Fitting an antibody to a Methanofollis acylphosphatase

How does an antibody grip a surface where oily side chains, charges and polar backbone lie side by side? Covering nonpolar groups is generally favorable, but every polar group taken out of water needs a new partner. This site on an acylphosphatase from Methanofollis poses that problem across helices, a loop and a strand.

The target sequence is: MKTIRVRVTGKVQHVGFRACTRKIATTLGIGGAVRNLQNGTVEIDATGDDAVLEKFLGMIYTCPRVVIRDLEIEDLPLSRYAEFSICRETGQ

The starting antibody Fv is: VH: EVQLVQSGAEVKKPGSSVKVSCKASGGSLSIHEMSWVRQAPGQGLEWMGGIVLLLDTTNYAQKFQGRVTITADESTSTAYMELSSLRSEDTAVYYCARIYNPISPSDYSWGQGTLVTVSS VL: NFMLTQPHSVSESPGKTVTISCTRSSGKIDKNFGYWYQQRPGSAPTTVIYRGGQLPSGVPDRFSGSIDSSSNSASLTISGLKTEDEADYYCQSYESSFKYYVFGGGTKLTVL

Computed backbone of the complex, before any changes:
């Protein structure tokens, strides 16, 4: 079990990517959060077993209308989440 | 590891259709992509299309658009590929494969292949 | 659409090292897209490299994969060649904008 942060670059905002990501994560039992960043990228924090996280990362590439050009992964200190949520873009 | 077992060889006439099945064991199809890849005699691998059940999405190679239909039945863990308006150049071995592009190391399995021969 | 170009054939002696190239024709190669399949005669393909350099369980560590952005290519390297490595090898990548998989044309490896 570990927590990762993923920075996703491409055609990833305003194309349904966050909703698709949550659907995949919820089905796989992954907790975490997804948000749009001001620079046009998407940030995902996800906690799960290694094999499940790898399935998750593969599946987000299949999201409709989404074009992923780059995906950067960083290990974070373990954090637990009750669910997988979409973070609101407050005042941005 | 996922095991993929395909339906048996078929001999077809030009203009007819073929439907190849691929039964998966050891996993849920609702979270996997199932791809169909063919190989004509002496030729390379050619991706035909694939389905992701969780996302209710199906994608086809442009070459096969309009002739290929890929479906799945979650209750039987079986995927299907139907190719219509068969021609002699459709003679090939047809594979189902679990391909998670591009990151997942998940159970990479290929079915044993189904020979489809199209002749008059 | 892009193409993946491989040499038609390569050969090398047992115990030596061979490298098979796979060059993407247009657009930049994604460092996370680098799959390699081995196909022995009469058999279904099997995966030997995924995600640009990772080995599935059961694949010997003398197989390795790499991505070179400057040449826009992926490479499969097999060291300590064995006669059992004689097979056809295909690279494969994914086109995210159109949700397509693309295979290279294949390379016949002969171990002399």
């Amino acid at each position: 079990m570990k927590t990762i942060r993923v920075r996703v670059t491409g055609k990833v905002q305003h194309v349904g990517f966050r909703a698709c990501t949550r659907k995949i994560a919820t089905t796989l039992g992954i907790g975490g959060a997804v948000r749009n960043l001001q620079n046009g990228t998407v940030e995902i924090d996800a906690t799960g077993d290694d094999a499940v996280l790898e399935k998750f990362l593969g599946m987000i590439y299949t999201c409709p209308r989404v074009v992923i050009r780059d995906l950067e992964i960083e290990d974070l200190p373990l954090s637990r989440y009750a669910e997988f949520s979409i973070c609101r873009e407050t005042g941005q | 590891e996922v095991q993929l077992v395909q339906s048996g060889a078929e001999v077809k006439k030009p203009g007819s259709s073929v439907k190849v099945s691929c039964k998966a064991s050891g996993g849920s199809l609702s979270i996997h992509e199932m791809s169909w890849v063919r190989q004509a005699p002496g030729q390379g691998l050619e991706w035909m299309g694939g389905i992701v059940l969780l996302l209710d999405t199906t994608n086809y190679a442009q070459k096969f658009q309009g002739r290929v239909t890929i479906t799945a039945d979650e209750s039987t863990s079986t995927a299907y590929m139907e190719l219509s308006s068969l021609r002699s150049e459709d003679t090939a071995v047809y594979y189902c494969a679990r391909i998670y592009n591009p990151i997942s190391p998940s159970d990479y399995s290929w079915g044993q292949g189904t020979l489809v021969t199209v002749s008059s | 659409n892009f193409m993946l170009t491989q040499p038609h054939s390569v050969s090398e002696s047992p115990g030596k090292t061979v490298t098979i190239s796979c060059t993407r024709s247009s657009g930049k190669i994604d460092k996370n897209f680098g799959y390699w399949y081995q196909q022995r005669p009469g058999s279904a393909p099997t995966t030997v490299i995924y995600r640009g350099g990772q080995l599935p369980s059961g694949v010997p560590d003398r197989f390795s994969g790499s991505i070179d952005s400057s040449s826009n290519s992926a490479s499969l390297t097999i060291s300590g060649l064995k006669t059992e490595d004689e097979a056809d090898y295909y690279c494969q990548s994914y086109e995210s904008s159109f949700k397509y998989y693309v295979f290279g044309g294949g390379t016949k490896l002969t171990v002399l």

All structures and binding outcomes here are computational estimates, and none has been measured. Antibody residues carry H: for the heavy chain or L: for the light chain, target residues have no prefix, and numbering is sequential along each chain. Each design makes one or more swaps in the parent, meaning the best design so far, and is compared with it.

What does L:S97M do in CDR-L3? The design scores level with the parent and is not kept. Serine only grazes V67, while the longer methionine rests against it. The pairing of nonpolar side chains is reasonable, but it apparently adds little here.

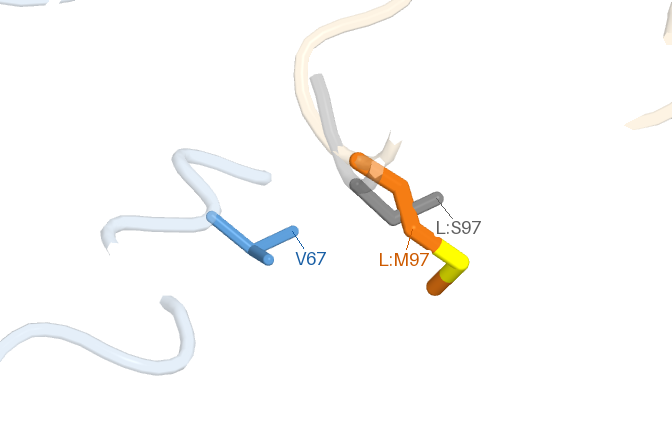
L:S97M is shown beside V67, with the old side chain gray, the new one orange and the target blue. Each close-up shows one of several predicted models, with close polar atoms joined by dashes; the text goes by what most predictions agree on, which may be fewer bonds.

How does L:K99Y, also in CDR-L3, compare? It is a poorer predicted binder. Lysine hydrogen-bonds to the backbone of Y61, C63 and V66, where a helix gives way to a loop. Tyrosine instead lies against T62 and bonds to the backbone of R65, and the salt bridge from L:R51 to E54 disappears. Lysine's ammonium group can serve several carbonyl oxygens at once, which probably suits this spot better than a ring with a hydroxyl.

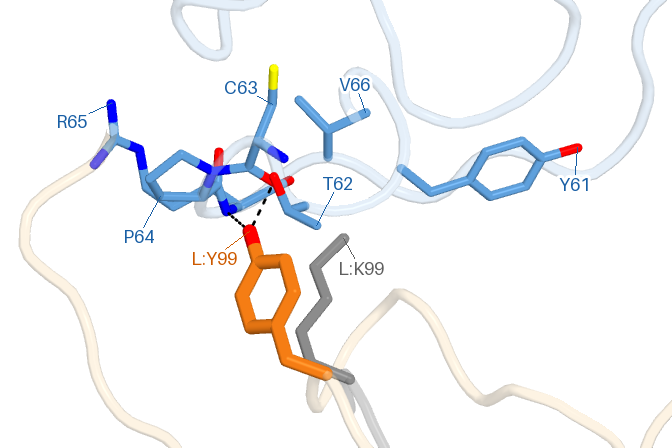
L:K99Y is shown with the target stretch from Y61 to V66.

What follows from H:I31T in CDR-H1? Predicted binding is essentially unchanged, and the parent stays. Threonine keeps isoleucine's contact with L28 and adds a hydrogen bond to K55, against which H:H32 now settles too. The position seems to accept either small branched side chain, with no net reward for the added bond.

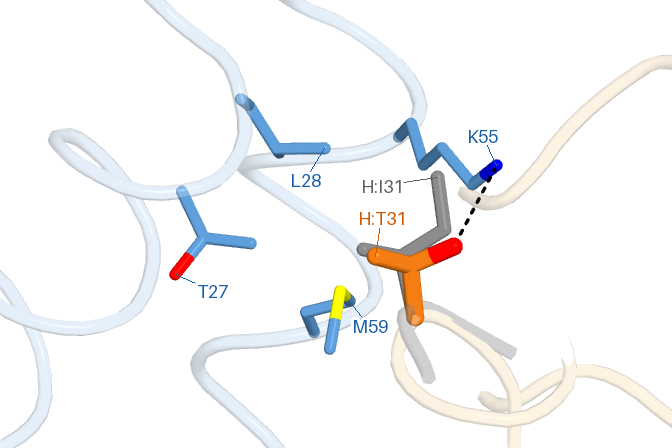
H:I31T is shown among T27, L28, K55 and M59.

What happens when H:L55M in CDR-H2, H:I103V in CDR-H3 and L:S96V in CDR-L3 come together? The result is roughly a tie, and none is kept. Methionine retains leucine's contacts with C20, I24 and T62 and also reaches C63 and P64. The shorter H:V103 leaves L57, Y61 and L71 for E54. L:V96 still meets V67 but lacks serine's hydrogen bond to the I68 backbone, and L:Y94 loses its bond to the Y61 backbone. Gains and losses may cancel, or each may be small.

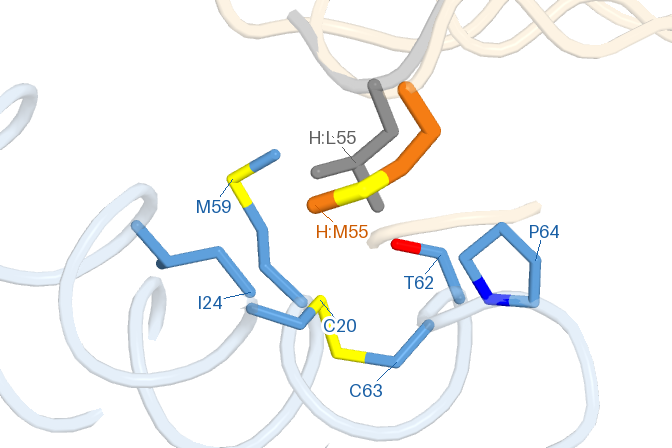
H:L55M is shown near C20, I24, T62, C63 and P64.

And H:L55I with L:S96G and the CDR-L1 swap L:F33M? This design scores far below the parent. Isoleucine covers the same residues as leucine, but methionine gives up phenylalanine's contact with Y61, and glycine only brushes V66 and V67, without the bond to I68. L:Y94 loses both its packing and its hydrogen bond at Y61, while H:I103 gains G58. Uncovering the Y61 ring is a plausible cause, though no single swap can be blamed.

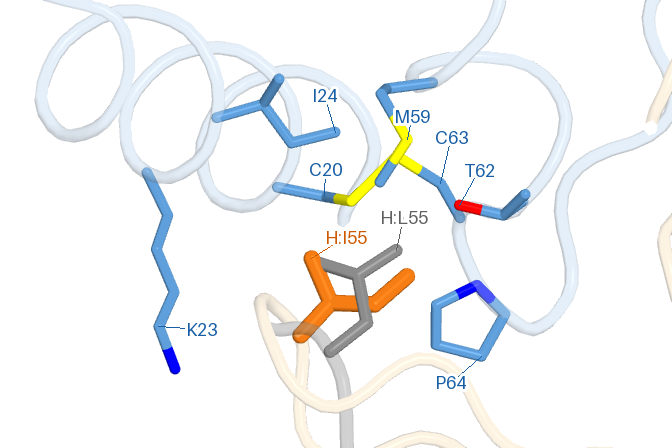
H:L55I is shown with neighbors including C20, I24 and T62.

How do H:I103M, L:S96W and the CDR-L2 swap L:R51A fare? They bring a large predicted loss. Methionine keeps L57 but lets go of Y61 and L71, and alanine cannot replace arginine's salt bridge to E54. Tryptophan lies against Y61 and V67, but the I68 bond is gone and L:Y94 no longer presses on Y61. The new ring seems a poor exchange for the combined loss of fit and charge pairing.

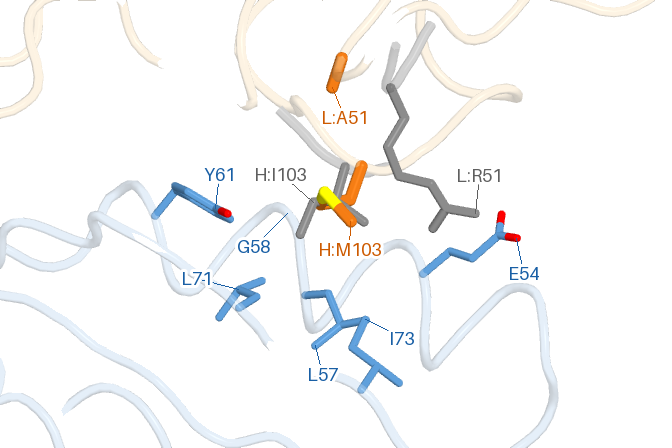
H:I103M and L:R51A are shown near E54, L57, Y61 and L71.

What is the effect of L:S97D alone? The design scores below the parent. Where serine skims V67, aspartate forms a salt bridge with R69, and H:I103 picks up G58. These contacts do not explain the loss. One possibility is that partly removing water from the carboxylate costs more than the bridge returns.

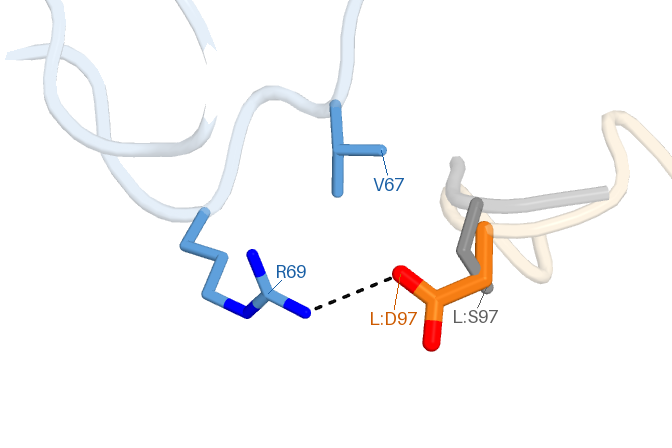
L:S97D is shown beside V67 and R69.

What comes of combining H:P102I in CDR-H3 with L:F33Y and L:S96W? Predicted binding weakens. Neither proline nor isoleucine holds a lasting target contact, and tyrosine loses phenylalanine's contact with Y61. Tryptophan again covers Y61 and V67 without the I68 bond, and H:I103 gains E54. Disturbed packing around Y61 may be responsible, as may a loop loosened by the removal of proline.

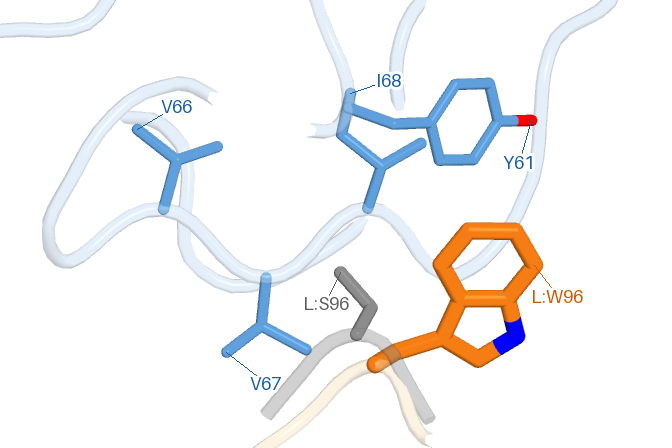
L:S96W is shown with Y61, V66, V67 and I68.

Where does L:Y94F in CDR-L3 land? It scores about even with the parent, which remains the starting antibody. Removing the hydroxyl removes the hydrogen bond to the Y61 backbone, but the ring stays against Y61, and H:H32 gains contact with K55. This suggests that the ring matters more than the hydroxyl.

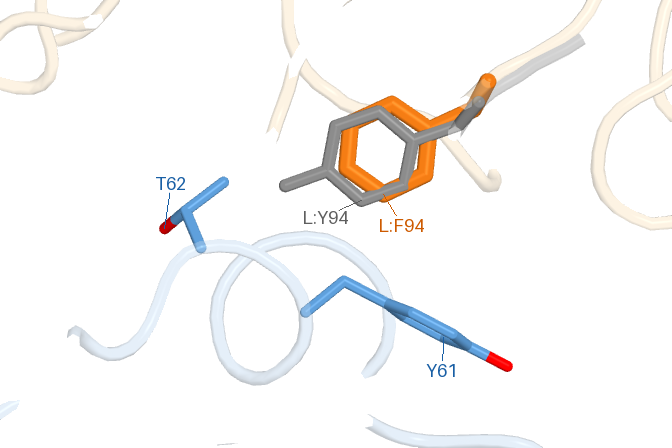
L:Y94F is shown beside Y61 and T62.

What about L:K31R in CDR-L1, together with L:R51Y and L:Y94M? This is a poorer predicted binder. The salt bridges from L:K31 to D70 and from L:R51 to E54 vanish, and neither replacement finds a lasting partner. Methionine hardly reaches Y61, which L:F33 also leaves. Either the lost charge pairs or the lost aromatic packing could account for the result. Keeping a charge, as L:K31R does, need not keep its contact.

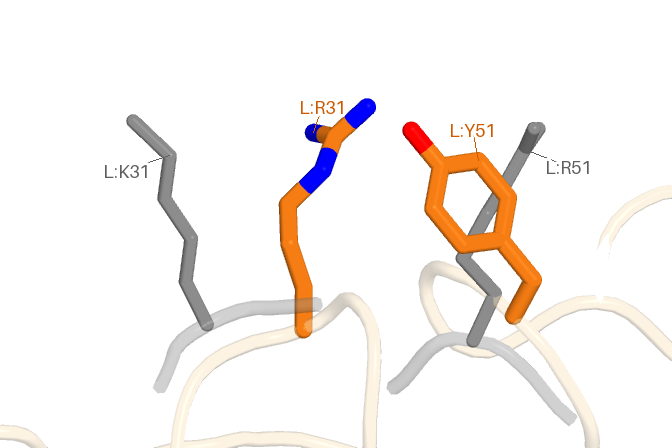
L:K31R and L:R51Y are shown with the old binder laid onto the new pose and no target residue near enough to draw.

How does CDR-H3 respond to H:N101L, H:P105N and H:S106Y? The design is a better predicted binder and becomes the parent. H:N101 only skirts G58 and Y61, whereas leucine settles onto G58, M59 and T62. Glycine leaves room on a helix face, which a nonpolar side chain can plausibly fill. H:N105 gives up proline's contact with E54, while H:Y106 reaches A51 from a position where serine had no regular partner. Elsewhere H:D107 forms a salt bridge with K55, and H:L54 leaves M59. Better coverage of the helix is the likely benefit, with the credit belonging to the swaps as a group.

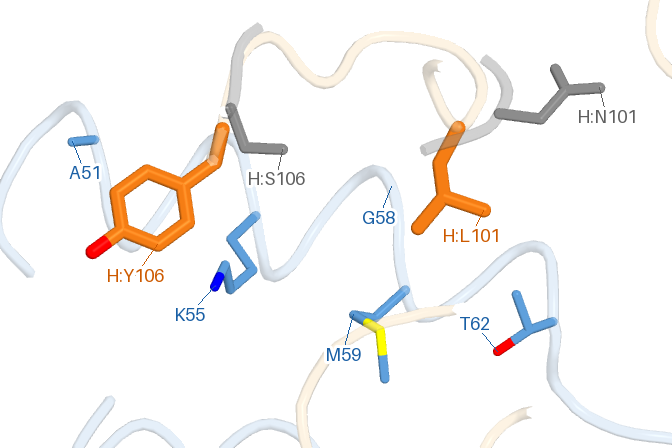
H:N101L and H:S106Y are shown with A51, K55, G58, M59 and T62.

On this parent, what do H:I31Y, H:I103V and the CDR-L1 swap L:N32L produce? They give a predicted loss and are dropped. Tyrosine loses isoleucine's contact with L28, and the bridge from H:D107 to K55 breaks. Valine meets L57 and Y61, where this parent's isoleucine only grazes E54 and G58, and H:L54 regains M59. L:L32, like the asparagine before it, stays at the fringe near L71. Since H:I103V appeared earlier in a neutral design, the bulky tyrosine is a reasonable suspect, though an unproven one.

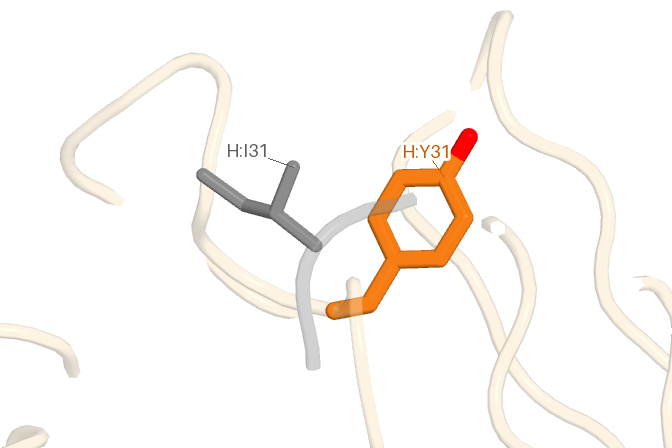
H:I31Y is shown with the old binder overlaid on the new pose and no target residue within drawing range.

What results from H:V52H and H:L54K in CDR-H2, plus L:K99W? The design falls far below the parent. In the parent, H:V52 rests on T62, H:L54 covers K23, I24 and T27, and L:K99 bonds to the target backbone. The variant cannot be placed reliably on the target, so its contacts are unknown. Chemically, it puts polar groups at packing positions and a large ring in place of the ammonium group, and any of these could spoil the fit.

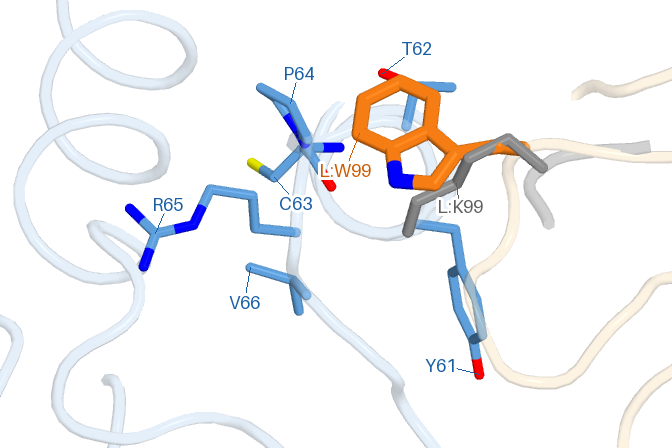
L:K99W is shown near Y61 through V66, with the variant laid onto the earlier design's pose.

How does the single CDR-H3 swap H:S104H turn out? It is a poorer predicted binder. Serine lightly touches E54 and K55, and histidine lightly touches only E54. So small a contact change leaves the loss unexplained, although the loop may accommodate a small residue more easily.

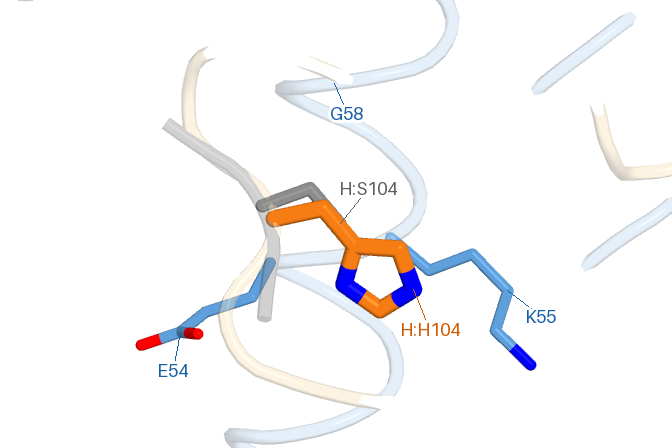
H:S104H is shown near E54, K55 and G58.

What if H:E33Q in CDR-H1 accompanies H:L54D and L:K31N? The predicted loss is large. Glutamine, like glutamate, only brushes T62. Aspartate keeps the backbone hydrogen bond to K23 but loses leucine's packing against K23, I24 and T27, and asparagine drops the salt bridge to D70. A short, charged side chain probably suits the patch around I24 badly, though its share of the loss is not isolated.

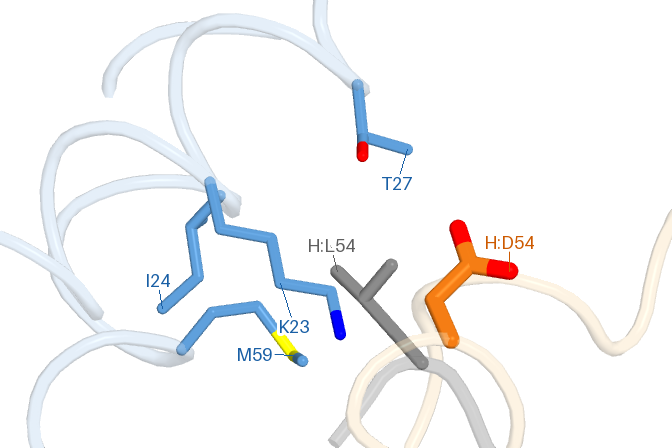
H:L54D is shown with K23, I24, T27 and M59.

What does H:I99L in CDR-H3 change? The design scores above the parent and replaces it. Neither isomer makes a lasting target contact, and the contact gained lies elsewhere, between L:K99 and T62. Moving the side chain's branch point may adjust packing within the antibody and so shift its loops, but the contacts alone do not establish why it helps.

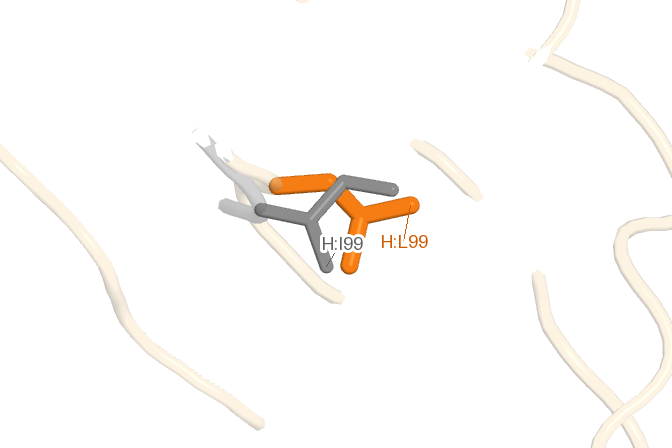
H:I99L is shown with no target residue close enough to draw.

That design is the best overall, carrying H:I99L, H:N101L, H:P105N and H:S106Y, all in CDR-H3. It is a far better predicted binder than the starting antibody, and its interface is modelled with confidence.

Its sequence is: VH: EVQLVQSGAEVKKPGSSVKVSCKASGGSLSIHEMSWVRQAPGQGLEWMGGIVLLLDTTNYAQKFQGRVTITADESTSTAYMELSSLRSEDTAVYYCARLYLPISNYDYSWGQGTLVTVSS VL: NFMLTQPHSVSESPGKTVTISCTRSSGKIDKNFGYWYQQRPGSAPTTVIYRGGQLPSGVPDRFSGSIDSSSNSASLTISGLKTEDEADYYCQSYESSFKYYVFGGGTKLTVL

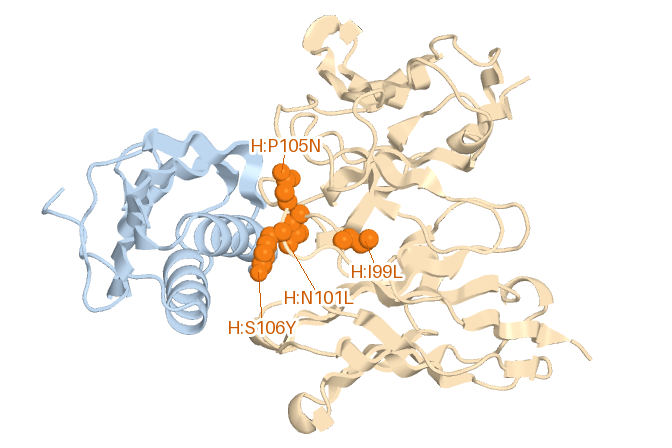
The whole final complex is shown with the target pale blue, the binder pale orange and the side chains that differ from the start as orange spheres.

What, then, does this target want? The predictions favor nonpolar coverage of its helices: H:L54 and H:L55 around I24, H:V52 on T62, H:L101 over G58 and T62, and H:I103 spanning L57 and the strand residues L71 and I73. They favor a ring against Y61, either L:Y94 or L:F94, and a small branched residue such as H:I31 or H:T31 beside L28. In CDR-H3, the preferred design also sets H:Y106 against A51 and K55, with H:L99 away from the interface. Its main polar links run from L:K99 to the backbone of Y61, C63 and V66, from L:R51 to E54, and from H:D107 to K55.

The predictions disfavor a ring in place of L:K99, aspartate in place of L:S97 and histidine in place of H:S104. Less certainly, because those swaps came in groups, they disfavor a charge in place of H:L54, bulk in place of H:I31 or L:S96, and changes that uncover Y61. An added hydrogen bond or salt bridge is not enough by itself to improve predicted binding at this site.